An arginine on a helix of the bacterial protein FlgN, our target, touches every binding loop (CDR1, CDR2 and CDR3) of the starting nanobody. All structures and binding effects here are computed, not measured.

Target: MEASTLLDAHVQAKRIYNLLNEVMDVSRQMAEAMDRNDQVAIQMLVSMREEPIHKLRQARRVLKEQREALEPETARRLTQLLNGEEAETEAEAPLAAQVGANRRLLAQILELDQVLNRKMTREKSVYK

Starting binder: QVQLVESGGGLVQAGGSLRLSCAVSGRTSLIEVMGWFRQAPGKEREFVAGIDLDDGSTYVADSAKGRFTISRDNAKNSVYLQMDSLKPEDTALYYCAASPLGWDPGDTNERNYAYWGQGTQVTVSS

Backbone model:
Amino acid sequence: MEASTLLDAHVQAKRIYNLLNEVMDVSRQMAEAMDRNDQVAIQMLVSMREEPIHKLRQARRVLKEQREALEPETARRLTQLLNGEEAETEAEAPLAAQVGANRRLLAQILELDQVLNRKMTREKSVYK
Amino acid sequence: QVQLVESGGGLVQAGGSLRLSCAVSGRTSLIEVMGWFRQAPGKEREFVAGIDLDDGSTYVADSAKGRFTISRDNAKNSVYLQMDSLKPEDTALYYCAASPLGWDPGDTNERNYAYWGQGTQVTVSS
């Protein structure tokens, strides 16, 4: 796989990492607002979280366009790396490492989202 | 918050058809790929088909290619598996699964799917 292909994917993978950190930061603030029962802050933070999620979809679309421009075998290999497959070459290692960090951060976000969901569901269903 | 509920399973004779549905509820903003997996008695769970919710692209496992079709209805927040020319070997518990920020509708690795339904039974008699 050409070095420019791996570099372009890595740029987007790093952007995704930074956006996942934004989602995490807003999600932690949502948890704090729920703990202090601040309904105005909760509504504002829910809205604020949508912007980094929208940007995550844009970064994903850029990667999809990159893959569509590649030969089938190269596209398959890039997809394997983006799905968390281990690097097979030194050139692949920086992208594989970034994807690994992204996937670990995503797992943390999903765990926190489950906590947020339980807090919101508990509040809504208390009187039902 | 994200819940997946499968329906449409049942008993059908070989050569028949079934349509499975997966209703998605809750906050779905991170879900980009959905798939169907199945588990036959005594076997490991295996990938059947996947769909990219953004552009509608699909992938179907070789064992089901030409017989099964995955589709979506964004208005109903639902994903479907149309199963034609059913064989006794298709007998299994069928699960709907979702992959947040998924990259590939052909991702067969179940560890990449964070949300799972309870499954719906499909039984194909000879």

Numbered sequentially along each chain, that arginine is the target's Arg60. Mutations are always in the binder. Each mutant is built on and compared with the reference, the best design so far.

## Mutant 1

Asp55 in CDR2 forms a salt bridge with the target's Lys64. What happens on mutating Asp55 to Tyr?

Prediction: The modelled interface deteriorates sharply, and no reliable pose emerges. A bulky, neutral ring probably cannot replace a negative charge beside this basic patch.

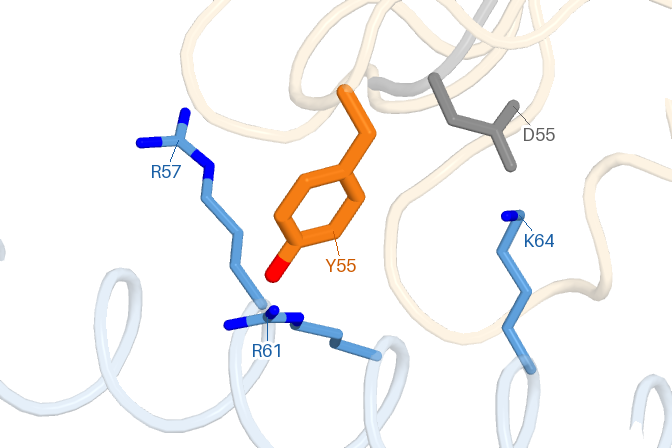
Asp55 to Tyr near target Arg57, Arg61 and Lys64, with the old side chain gray, the new orange and target residues blue. Each close-up shows one of several predicted models, with close polar atoms joined by dashes; the text goes by what most predictions agree on, which may be fewer bonds.

## Mutant 2

Asp52 in CDR2 pairs with the target's Arg60 and Lys64. How does Asp52 to Ser fare?

Prediction: Predicted affinity falls steeply. Serine finds no lasting partner, the binder shifts, and its Trp103 loses a backbone hydrogen bond to target Arg67. The salt bridges likely help position the binder.

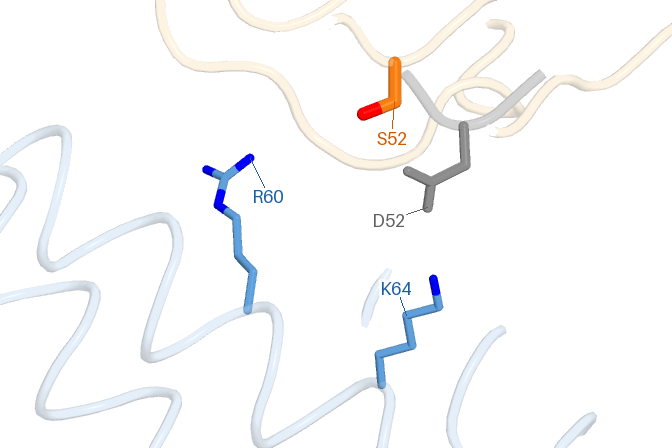
Asp52 to Ser, with target Arg60 and Lys64.

## Mutant 3

Thr108 in CDR3 has no lasting contact with FlgN. Does Thr108 to Ser matter?

Prediction: The modelled interface improves, and this becomes the reference. Ser108 also stays clear, but the binder's Pro100 now meets target Leu106, and its Leu101 meets target Leu20. Removing a methyl group may let the loop settle differently.

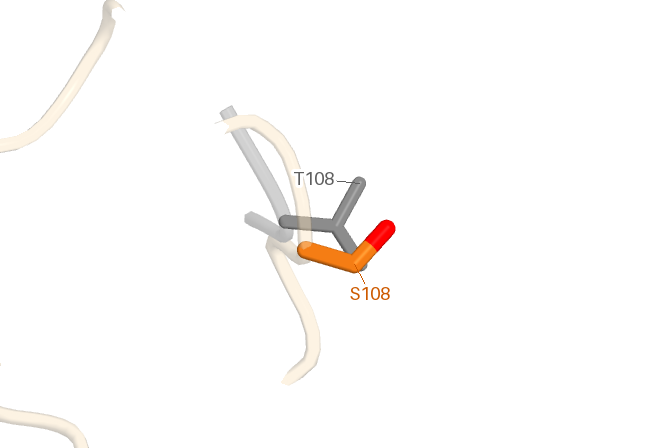
Thr108 to Ser, with no target residue near enough to draw.

## Mutant 4

In CDR3, Asp107 grazes the target's Asn83, and Tyr115 rests against the target's Leu110. What follows from Asp107 to Tyr with Tyr115 to Phe?

Prediction: The modelled interaction gets much weaker. Phe115 keeps its partner, but the pose moves, Tyr107 brushes target Arg60 and Lys64, and the binder's Trp103 leaves Arg60. Neither mutation can be blamed separately.

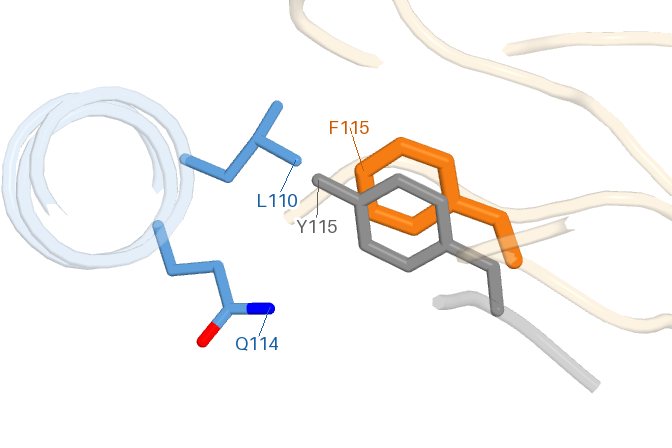
Tyr115 to Phe, with target Leu110 and Gln114.

## Mutant 5

Asp104 in CDR3 lies against the target's Thr79. What does Asp104 to Asn do?

Prediction: Predicted affinity is far lower. Asn104 trades that contact for a hydrogen bond to the backbone of target Leu82. The contacts do not explain so large a drop.

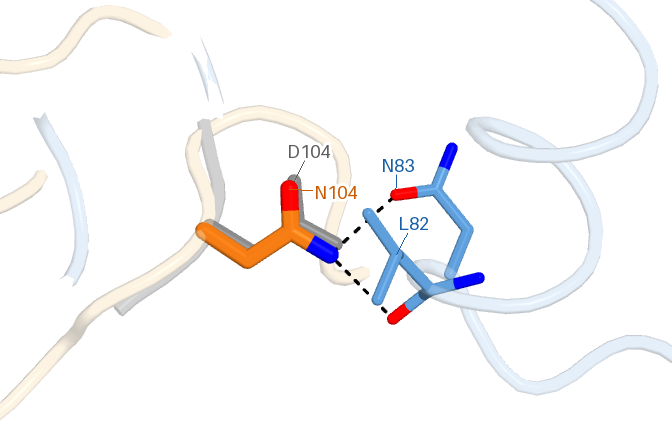
Asp104 to Asn near target Leu82 and Asn83, with the old binder overlaid on the new pose.

## Mutant 6

Pro100 in CDR3 sits against the target's Leu106 and Leu110. How does Pro100 to Arg compare?

Prediction: The mutant is much less likely to bind, by the model, and cannot be placed with confidence. A long, charged side chain probably suits these leucines poorly, and proline's rigidity is lost.

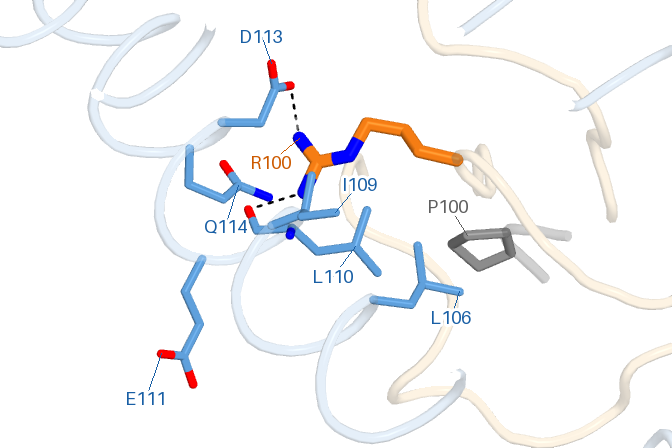
Pro100 to Arg, with target residues including Leu106, Ile109 and Leu110.

## Mutant 7

Leu30 in CDR1 touches target Ile53, while Asn112 in CDR3 hydrogen-bonds to target Arg103. What about Leu30 to Ala with Asn112 to Pro?

Prediction: Predicted affinity falls a long way. In a shifted pose, Ala30 loses touch and Pro112 meets target Leu110 instead. Lost hydrophobic contact, the lost hydrogen bond or both may be responsible.

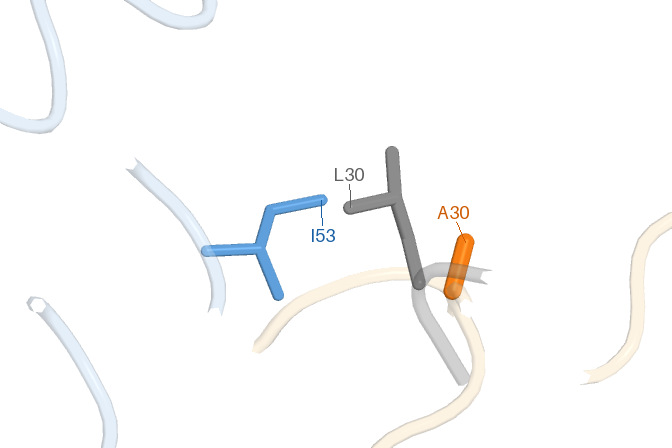
Leu30 to Ala near target Ile53, with the old binder overlaid on the new pose.

## Mutant 8

Glu32 in CDR1 forms salt bridges with the target's Arg57 and Arg60. What comes of shortening it, Glu32 to Asp?

Prediction: Predicted affinity rises, and the mutation is carried forward. Asp32 pairs only with Arg60, while new hydrogen bonds join binder Ser57 to target Lys64 and binder Asp107 to target Asn83. The shorter acid may let the other loops sit better.

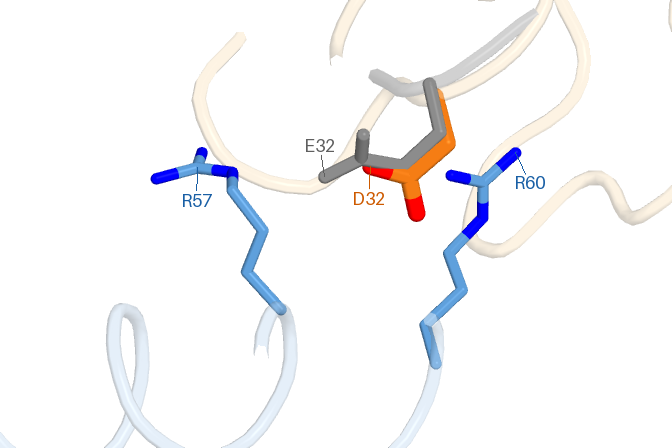
Glu32 to Asp, with target Arg57 and Arg60.

## Mutant 9

Gly106 in CDR3 has no regular partner on FlgN. What is the effect of Gly106 to Asp?

Prediction: The modelled interface deteriorates greatly. Asp106 reaches target Thr79, but the binder moves and its Trp103 loses target Arg60 and Arg67. Glycine may permit a loop shape that aspartate disfavors.

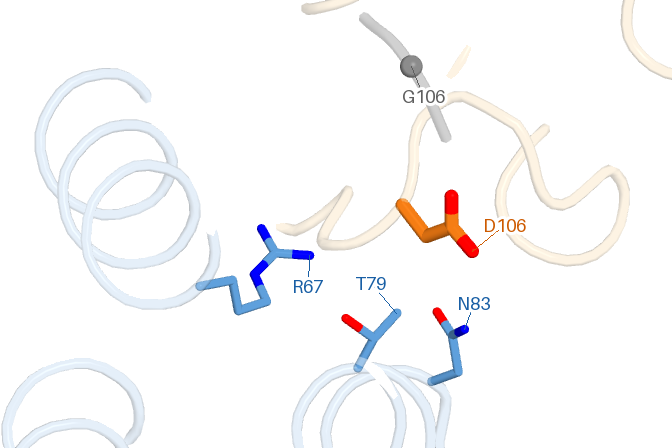
Gly106 to Asp near target Arg67, Thr79 and Asn83, with the old binder overlaid on the new pose.

## Mutant 10

Ser29 in CDR1 touches target Ile53, and Gly102 in CDR3 makes a backbone hydrogen bond to target Arg60. How do Ser29 to Gly and Gly102 to Tyr fare together?

Prediction: Predicted affinity is much lower. Gly29 makes a backbone bond to target Arg57 and Tyr102 keeps the one to Arg60, but the pose changes and the binder's Trp103 slips off Arg60. Crowding by tyrosine is plausible, though untested alone.

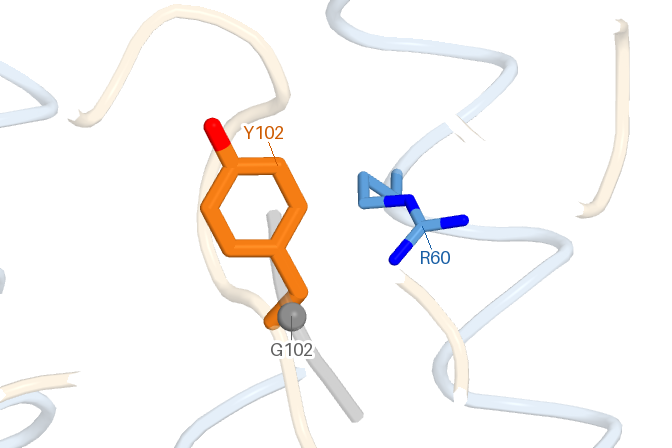
Gly102 to Tyr near target Arg60, with the old binder overlaid on the new pose.

## Mutant 11

In CDR3, Asp104 touches target Thr79 and Asp107 hydrogen-bonds to target Asn83. What happens with Asp104 to Asn plus Asp107 to Asn?

Prediction: The modelled interaction gets stronger, and both mutations enter the reference. Both asparagines hydrogen-bond to Asn83, and Asn104 retains Thr79. Asp104 to Asn alone fared badly before Asp32 was present, so its effect seems to depend on context, and the credit here belongs to the pair.

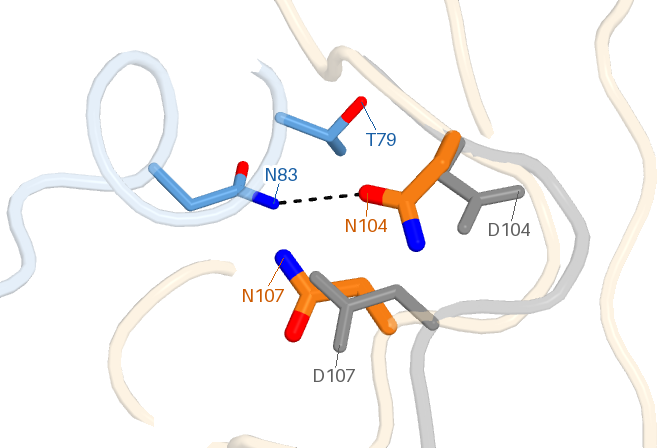
Asp104 to Asn and Asp107 to Asn, with target Thr79 and Asn83.

## Mutant 12

The binder's Asp52 now pairs only with target Arg60. What does Asp52 to Tyr bring?

Prediction: Predicted affinity falls sharply. Tyr52 leans on Arg60, but the salt bridge is gone and the binder shifts. Serine and tyrosine differ greatly in size, suggesting that the missing charge matters in both cases.

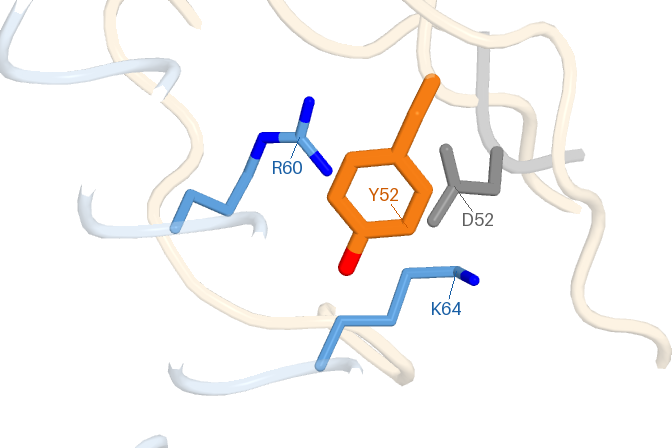
Asp52 to Tyr, with target Arg60 and Lys64.

## Mutant 13

The binder's Asp55 still pairs with target Lys64, but also lies near the negative charge of target Glu68. How does Asp55 to Tyr fare on this reference?

Prediction: By the model, this mutant is far less likely to bind, again with no dependable pose. The salt bridge apparently outweighs any repulsion.

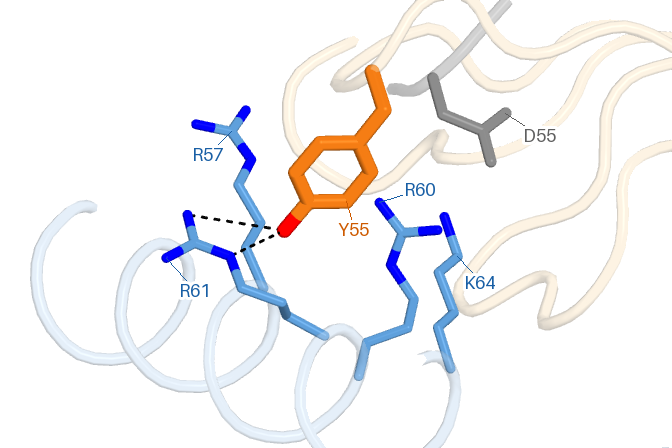
Asp55 to Tyr, with target Arg57, Arg60, Arg61 and Lys64.

## Mutant 14

The binder's Leu30 touches target Ile53, and its Asn104 contacts target Thr79 and Asn83. What follows from Leu30 to Ser with Asn104 to Ser?

Prediction: The modelled interaction gets far weaker. The pose moves, Ser30 loses contact, and Ser104 keeps only the bond to Asn83. As in mutant 7, losing leucine may matter, but neither mutant isolates it.

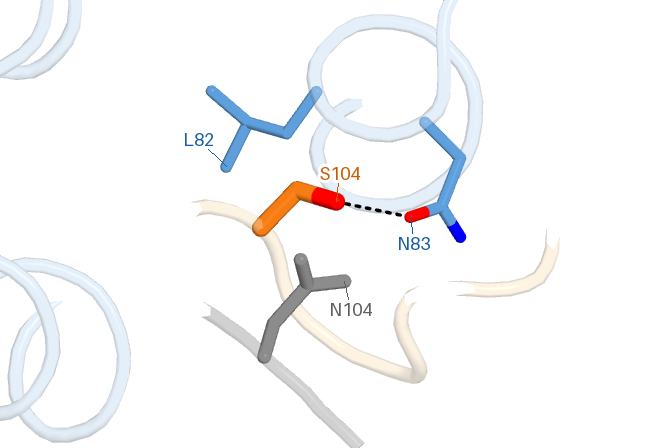
Asn104 to Ser near target Leu82 and Asn83, with the old binder overlaid on the new pose.

## Mutant 15

In CDR3, Gly102 bonds through its backbone to target Arg60, and Asn104 meets target Thr79 and Asn83. What about Gly102 to Ala with Asn104 to Lys?

Prediction: The modelled interface deteriorates severely, leaving the pose uncertain. Alanine might strain the loop, or lysine might be repelled by target Arg67.

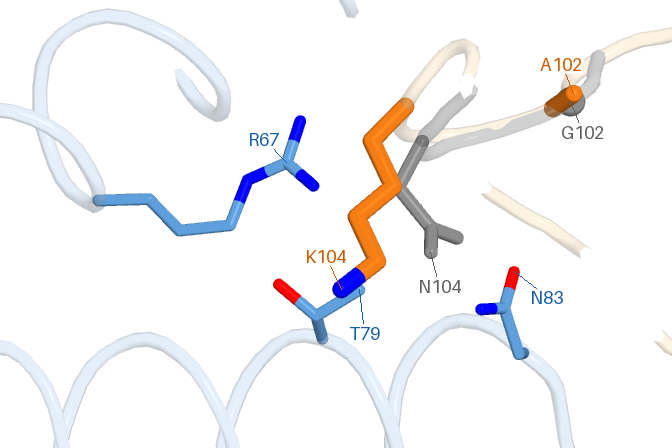
Asn104 to Lys and Gly102 to Ala, with target Arg67, Thr79 and Asn83.

## Mutant 16

Leu101 in CDR3 nestles against the target's Leu20 and Leu106. What does Leu101 to Asn change?

Prediction: Predicted affinity is far lower. Asn101 leaves both leucines and lies against target Arg103. A polar amide is probably a poor match for that hydrophobic surface.

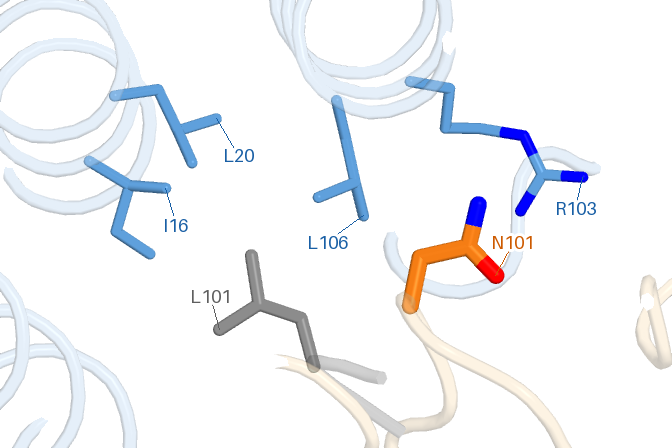
Leu101 to Asn, with target Ile16, Leu20, Arg103 and Leu106.

## The design and its lessons

The best design is mutant 11, whose predicted affinity is far higher than the start's and whose interface is confidently modelled. It carries Glu32 to Asp, Asp104 to Asn, Asp107 to Asn and Thr108 to Ser.

Final binder: QVQLVESGGGLVQAGGSLRLSCAVSGRTSLIDVMGWFRQAPGKEREFVAGIDLDDGSTYVADSAKGRFTISRDNAKNSVYLQMDSLKPEDTALYYCAASPLGWNPGNSNERNYAYWGQGTQVTVSS

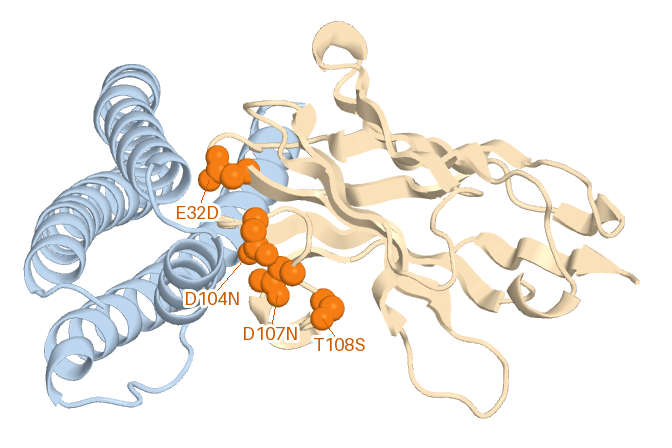
The final complex, with the target pale blue, the binder pale orange and the mutated side chains as orange spheres.

The predictions favor acids at binder positions 32, 52 and 55, facing the target's Arg60 and Lys64. They favor nonpolar Pro100 and Leu101 against the target's Leu20, Leu106 and Leu110, and perhaps Leu30 against its Ile53. The binder's Trp103, never mutated, appears central, lying against target Ile16, Arg60, Leu63 and Leu82. Paired asparagines at binder positions 104 and 107 suit the target's Asn83.

The predictions disfavor removing the charge at 52 or 55, putting polar side chains at 100 or 101, and replacing Gly106 or, less certainly, Gly102. Every predicted gain comes from conservative mutations, though even these need checking in the design that will carry them.